# Changing a nanobody against a DUF2292 protein

The starting design was a 123-residue nanobody, modelled against a mostly helical surface of a DUF2292 domain-containing protein from Pectinatus. No binder here was made or assayed, so all structures and outcomes are predictions.

Target sequence: MVNGKNAAALSKINSSAMKIIKKLLREVFHGEITLIVQNSCLIQVERNEKIRLADIAKYDQYAAKAALIDYAPVCRKIQQEFSDLEYGNIVVIIKSGRVVQVERTEKHRFQGFTGMDGEGI

Starting nanobody: QVQLVESGGGLVQAGGSLRLSCAASGRTFSIPVMGWFRQAPGKERESVAAISLRGGTAHYADSVKGRFTISRDNSKNTVYLQMNSLKPEDTAVYYCAAIGRSYDIYDPDDDYWGQGTQVTVSS

Computed backbone of the complex, before any changes:
Amino acid sequence: MVNGKNAAALSKINSSAMKIIKKLLREVFHGEITLIVQNSCLIQVERNEKIRLADIAKYDQYAAKAALIDYAPVCRKIQQEFSDLEYGNIVVIIKSGRVVQVERTEKHRFQGFTGMDGEGI
Amino acid sequence: QVQLVESGGGLVQAGGSLRLSCAASGRTFSIPVMGWFRQAPGKERESVAAISLRGGTAHYADSVKGRFTISRDNSKNTVYLQMNSLKPEDTAVYYCAAIGRSYDIYDPDDDYWGQGTQVTVSS
């Protein structure tokens, strides 16, 4: 069994979406990239970028340095966190042009508490 | 949209020098970064050097720091890689790349690559 889960339930981020994520990883120097997951599908990528005015002179350096970074390890981590996520978010936190954290939030719905919303409609 | 043509490769003895050129043509006015990458037989492609076209700031892989210099001539849309103190392990196909930004919604896959130029360093 791959990573201790049923292999048939594991999901992959499609190549077009991964290309977008890779481009954002090179371009965001301070902030977050949020991957929104519903029904085991990546449905939205959000870019929350902070432009630090005190660092304007450094953005040239960040851009040149980012072009040399091998993002394959970060992309593998993102894929690992995505592979068994049905609902929730993956947040990539970037400081000074470096990925410093990848966070995962799982959302769980109480199945037994949906009657009031679904009745009589 | 952007075409990149590398030149300047060849055969050189260890300790020697070569200068690579990469001329960009087409829609070049918005390219933020250009760089050099290399791939040796049987190995993954690796980064070598990059330069910001706006500010001219360069960054280098550790393996080439102090030996290689990247530079630009924006009037000719050209970047150069001066390679000094060459070693046999520098032998590779060298590729020029123009690295775009995701905010170009008309071309979201806007990294452009040259065809490559062979550099061979004999011992």
């Amino acid at each position: 069994m791959v990573n201790g889960k049923n292999a048939a339930a594991l999901s992959k981020i499609n190549s077009s979406a991964m290309k977008i994520i890779k481009k954002l990883l090179r371009e965001v120097f301070h902030g977050e990239i949020t991957l929104i997951v519903q029904n085991s599908c990546l449905i939205q990528v959000e870019r929350n970028e902070k432009i630090r005015l005190a660092d304007i002179a450094k953005y040239d350096q960040y851009a040149a340095k980012a072009a040399l970074i091998d993002y394959a390890p970060v992309c593998r981590k993102i894929q690992q966190e995505f592979s068994d996520l049905e609902y929730g978010n993956i947040v990539v936190i970037i400081k000074s042009g470096r990925v410093v954290q990848v966070e995962r939030t799982e959302k769980h719905r109480f199945q037994g508490f949906t009657g009031m919303d679904g009745e009589g409609i | 949209q952007v075409q990149l043509v590398e030149s300047g490769g060849g055969l050189v003895q260890a300790g020697g020098s070569l200068r690579l050129s990469c001329a960009a043509s087409g829609r070049t006015f918005s390219i933020p970064v250009m760089g050099w990458f290399r791939q040796a037989p049987g190995k993954e492609r690796e980064s070598v050097a990059a330069i910001s076209l706006r500010g001219g700031t360069a960054h280098y892989a550790d393996s080439v720091k102090g030996r290689f210099t990247i530079s630009r001539d924006n009037s000719k849309n050209t970047v150069y890689l001066q390679m000094n103190s060459l070693k046999p392990e520098d032998t590779a196909v060298y590729y020029c790349a123009a690295i775009g930004r995701s905010y170009d919604i008309y071309d979201p896959d806007d990294d452009y690559w040259g065809q490559g130029t062979q550099v061979t360093v004999s011992s």

Numbering runs sequentially along each chain. In CDR2, S52, T57 and the backbone of residues 55–57 hydrogen-bonded to target D60, while A50 and H59 rested against target A64 and L68. In CDR3, S102 hydrogen-bonded to target E27, and I99 and D111 met target R26, the latter through a salt bridge. Each candidate was built on and compared with the template, the best design so far.

## D111→P

D111→P underperformed badly in silico. Proline removed the charge that paired with target R26 and restricted the CDR3 backbone. Either could explain why the nanobody could no longer be placed reliably.

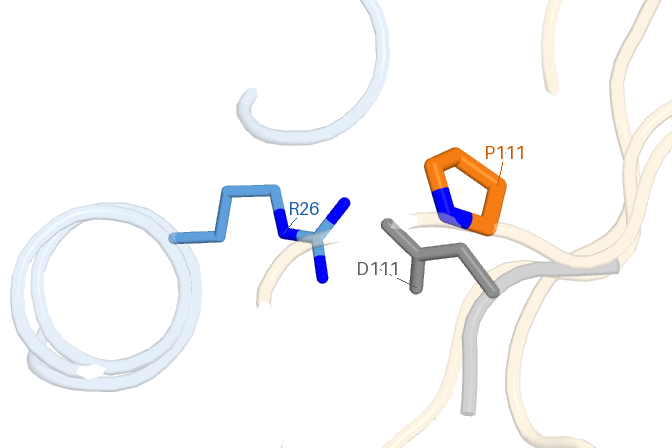
D111→P laid onto the earlier pose near target R26, with the old side chain gray, the new one orange and the target blue. The close-ups each come from a single predicted structure, whose polar contacts are dashed; only those that persist from model to model count as bonds in the text.

## S52→N

S52→N was predicted to destabilize the complex. Asparagine still touched target D60, but serine's hydrogen bond disappeared, as did those from the backbone of binder residues 55–57. The longer polar group apparently fitted this turn poorly.

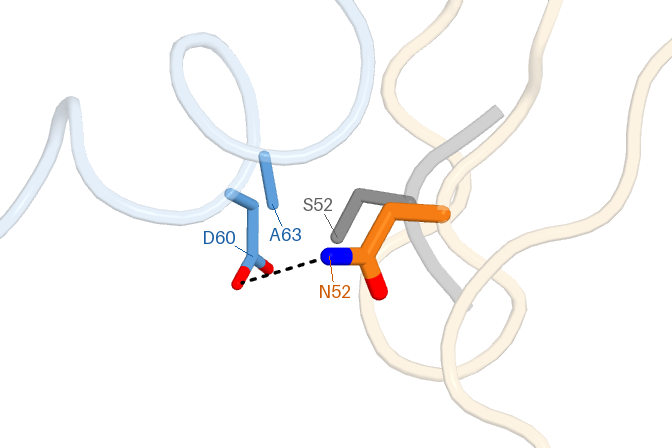
S52→N beside target D60 and A63.

## G56→F + A58→W

G56→F + A58→W fell far below the template in silico, leaving no dependable pose. Binder G56 had offered its backbone to target D60, and A58 had grazed target A64. Either aromatic ring may have crowded CDR2.

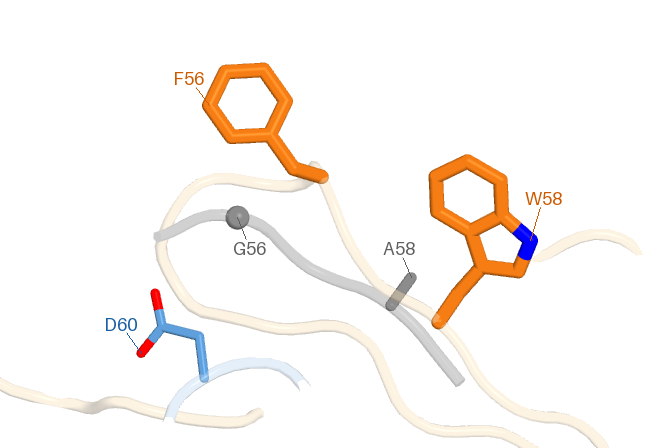
G56→F + A58→W near target D60.

## I99→Y + S102→N

The candidate with I99→Y + S102→N underperformed in silico. Tyrosine kept the contact with target R26 and hydrogen-bonded to the backbone of target A67. Asparagine, however, lost serine's hydrogen bonds to target E27 and its packing against K23 and L24, while binder G56 released target D60. These losses may have outweighed the gains.

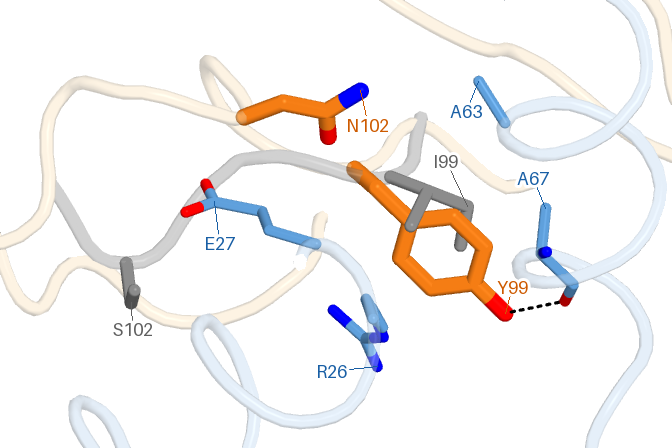
I99→Y + S102→N with target R26, E27, A63 and A67, the old binder laid onto the new pose.

## S52→R

With S52→R, the complex was predicted to be less stable. Arginine formed a salt bridge with target D60, but the backbone hydrogen bonds from binder residues 55–57 vanished. A complementary charge evidently did not compensate for a long side chain here.

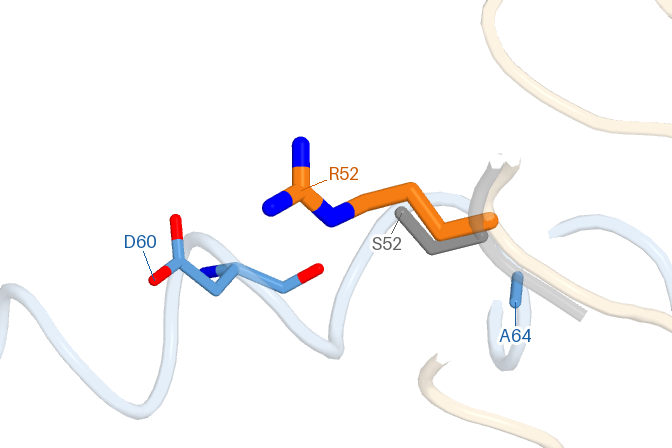
S52→R beside target D60 and A64.

## D110→P + D111→S

D110→P + D111→S underperformed in silico, and its placement was uncertain. Binder D110 had only brushed target K23, whereas D111 had paired with target R26. Losing that salt bridge was a plausible cause, though proline may also have strained the loop.

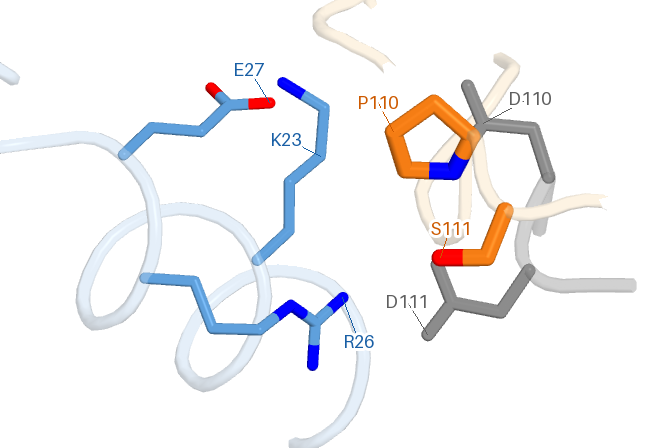
D110→P + D111→S near target K23, R26 and E27.

## A50→V

A50→V was predicted to destabilize the complex severely, and no reliable pose emerged. Alanine had nestled against target A64 and L68, probably leaving too little room for a branched side chain.

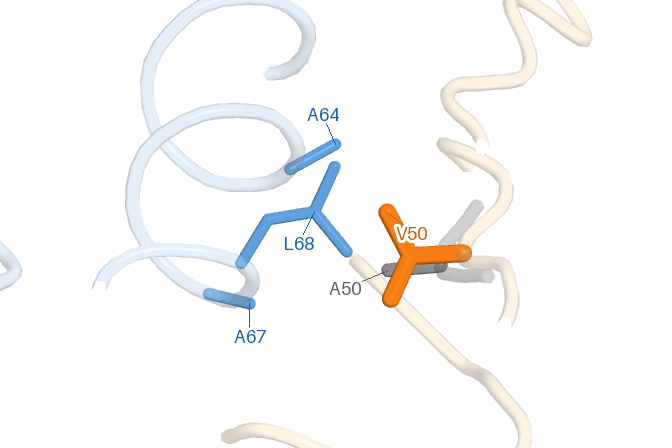
A50→V near target A64, A67 and L68.

## I99→Y + D111→S

In silico, I99→Y + D111→S underperformed, without a trustworthy pose. Both original residues had contacted target R26. Tyrosine had previously been compatible with a defined pose, which cast more suspicion on the missing carboxylate.

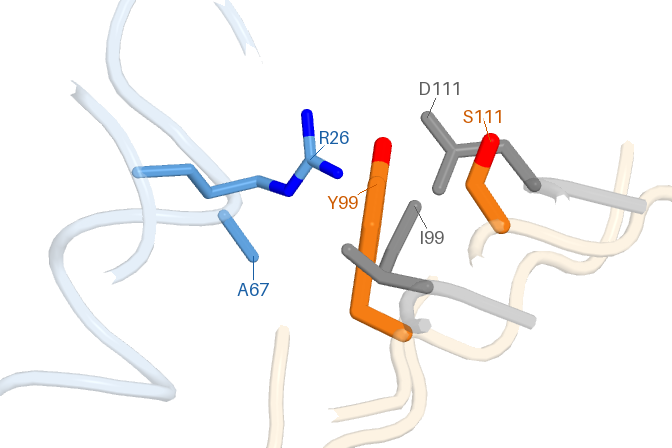
I99→Y + D111→S near target R26 and A67.

## S52→V

S52→V outperformed the template in silico and replaced it. Valine gave up serine's hydrogen bond but lay against target D60, A63 and A64. Elsewhere, binder F37 reached target L68, V33 left target A63, and G55 and G56 lost their bonds to target D60.

Asparagine and arginine had also cost those backbone bonds, so that loss alone did not decide the outcome. Valine probably repaid it by covering the target's alanines with a compact nonpolar group.

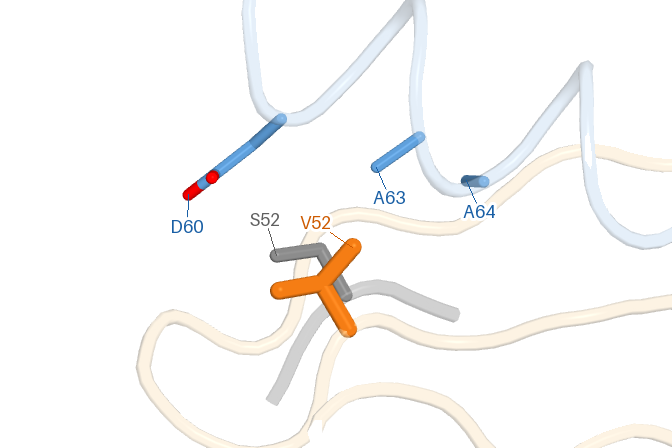
S52→V with target D60, A63 and A64.

## S102→N + D109→E

S102→N + D109→E performed about level with the template in silico and was not kept. Asparagine retained a side-chain hydrogen bond to target E27 but lost the backbone one, while binder I99 gained contact with target A67. Residue 109 bonded to target K23 through its backbone, which glutamate preserved.

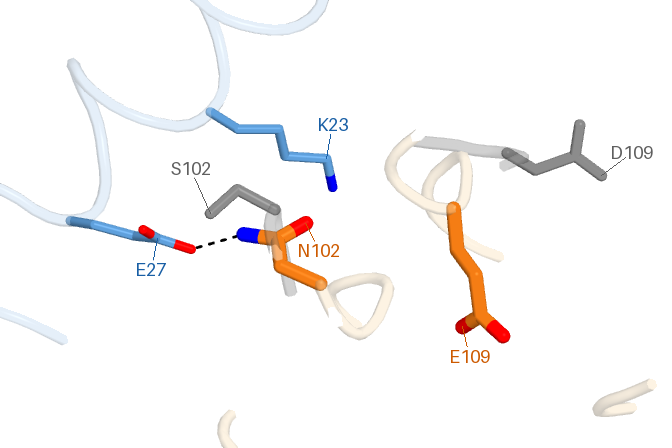
S102→N + D109→E with target K23 and E27, the old binder laid onto the new pose.

## D110→S

Predicted stability was essentially unchanged by D110→S, and the template stayed. Aspartate had leaned against target K23, whereas serine hydrogen-bonded to it, suggesting that this position did not need a charge.

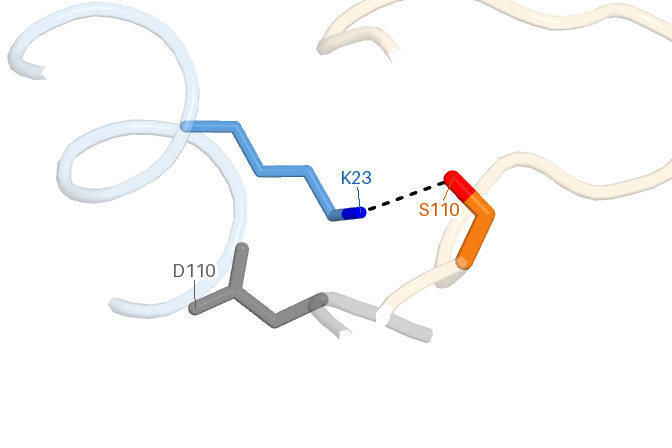
D110→S beside target K23, the old binder laid onto the new pose.

## V52→S + I99→F + G100→A + D110→Y

Together, V52→S + I99→F + G100→A + D110→Y underperformed in silico. Phenylalanine reached target A67, alanine stayed peripheral, and Y110 added a backbone hydrogen bond to target K23. Serine recovered its bond to target D60 but surrendered valine's contacts with A63 and A64. Undoing the earlier improvement was a likely cost, though it was not isolated here.

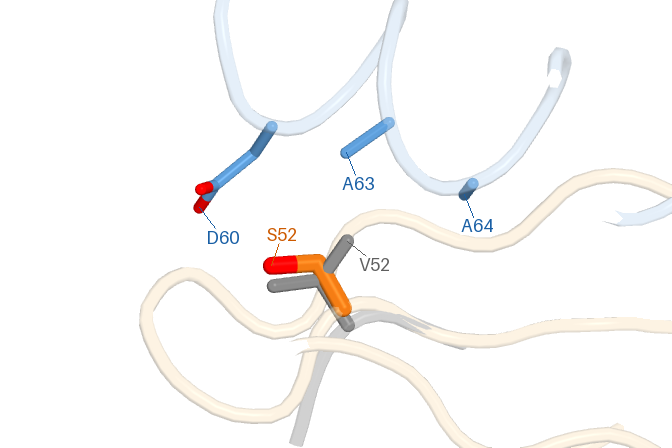
V52→S with target D60, A63 and A64.

## G55→D + R101→H + Y103→F + P108→T

G55→D + R101→H + Y103→F + P108→T was predicted to destabilize the complex greatly, and the pose became unreliable. None of these binder residues had made more than glancing contact, so contacts explained little. Aspartate at 55 may have repelled nearby target D60 or distorted the turn.

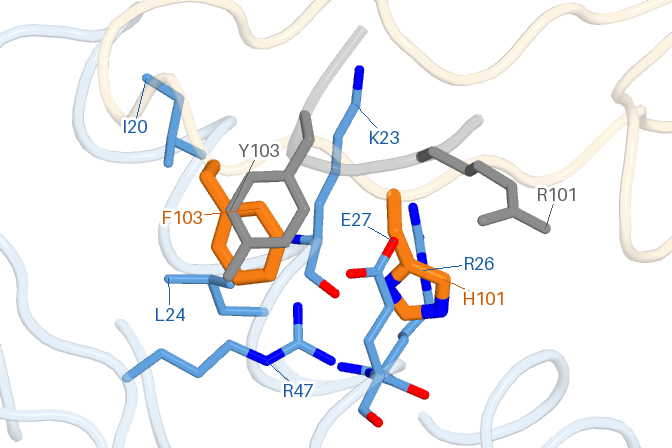
R101→H + Y103→F laid onto the earlier pose, near target residues including K23, E27 and R47.

## I99→F + G100→P

I99→F + G100→P was predicted to stabilize the complex, and this candidate became the template. Isoleucine had contacted target R26, while phenylalanine spanned R26 and A67. Proline, like glycine, only skimmed target K23, R26 and E27. Broader packing, a stiffer CDR3 or both may have helped.

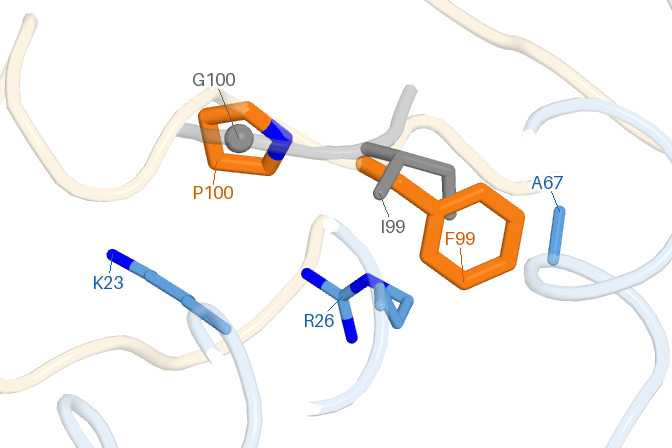
I99→F + G100→P with target K23, R26 and A67.

## F99→N + D107→F + D109→E + D110→V

The combination F99→N + D107→F + D109→E + D110→V underperformed by a wide margin in silico, with no credible pose. It removed the ring lying against target R26 and A67, along with acidic groups near target K19 and K23. Both losses could have contributed.

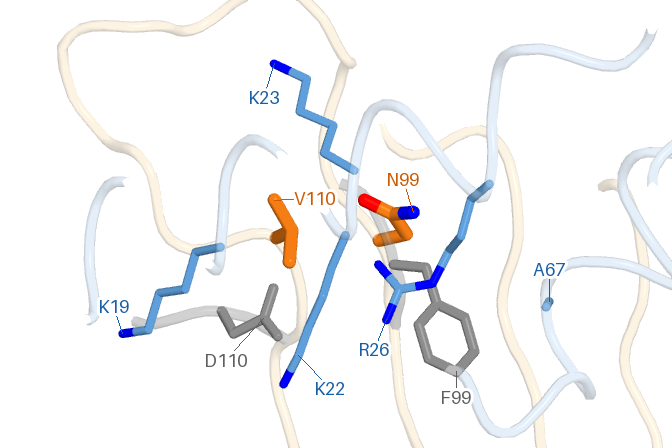
F99→N + D110→V near target K19, K22, K23, R26 and A67.

## R54→N + D111→G

A large loss of stability was predicted for R54→N + D111→G, which could not be placed with confidence. Binder R54 had no persistent target contact, so the missing salt bridge from D111 to target R26 was again the likelier cause.

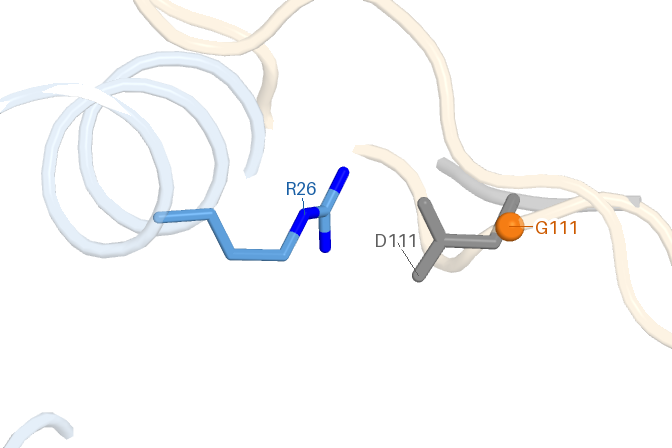
D111→G laid onto the earlier pose near target R26.

## R101→V + P108→T + D110→S + D111→E

R101→V + P108→T + D110→S + D111→E outperformed the template in silico and was carried forward. Glutamate preserved the salt bridge with target R26. Where D110 had touched target K19, serine contacted K19 and K22 and hydrogen-bonded through its backbone to R26. Binder D109 gained a salt bridge with target K19, while V101 and T108 remained marginal.

Removing arginine may also have eased repulsion from this basic helix. No single change could be credited, and D110→S alone had been neutral on an earlier template.

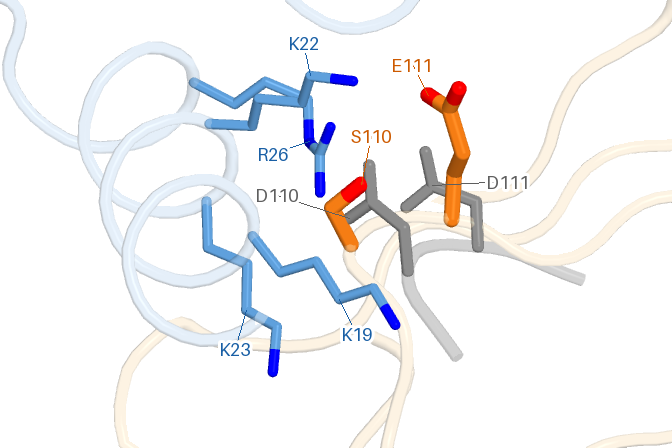
D110→S + D111→E with target K19, K22, K23 and R26.

## The final design

The best design carried S52→V + I99→F + G100→P + R101→V + P108→T + D110→S + D111→E. It far outperformed the start in silico, with a confidently modelled interface.

Final nanobody: QVQLVESGGGLVQAGGSLRLSCAASGRTFSIPVMGWFRQAPGKERESVAAIVLRGGTAHYADSVKGRFTISRDNSKNTVYLQMNSLKPEDTAVYYCAAFPVSYDIYDTDSEYWGQGTQVTVSS

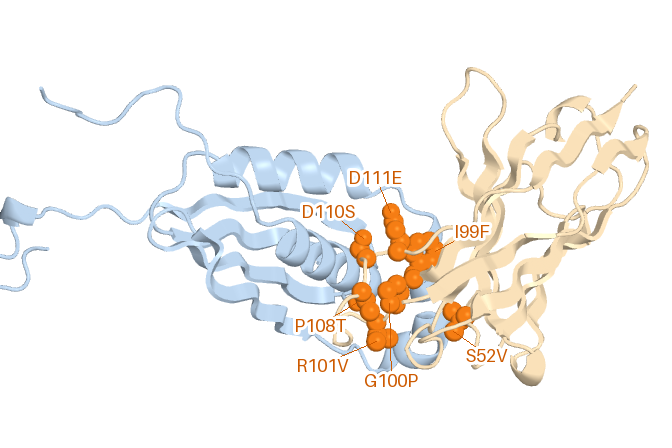
The final complex, with the target pale blue, the binder pale orange and side chains differing from the start as orange spheres.

## What this target wants

Against target A63, A64 and L68, the predictions favored close nonpolar packing, with alanine at binder position 50 and valine at 52, flanked by F37, S47, T57 and H59. They disfavored valine at 50, longer polar residues at 52, and paired aromatics at 56 and 58.

Along the target's basic helix, they favored an acid at binder position 111, since every candidate lacking one underperformed, whereas aspartate and glutamate both reached target R26. The preferred CDR3 also placed F99, followed by P100, across target R26 and A67, D109 opposite target K19, and a small polar S102 against target E27 and R47. Position 110 tolerated serine. Overall, the models favored keeping the charge pair with target R26 and fitting the nonpolar patch snugly, even at the expense of hydrogen bonds to target D60.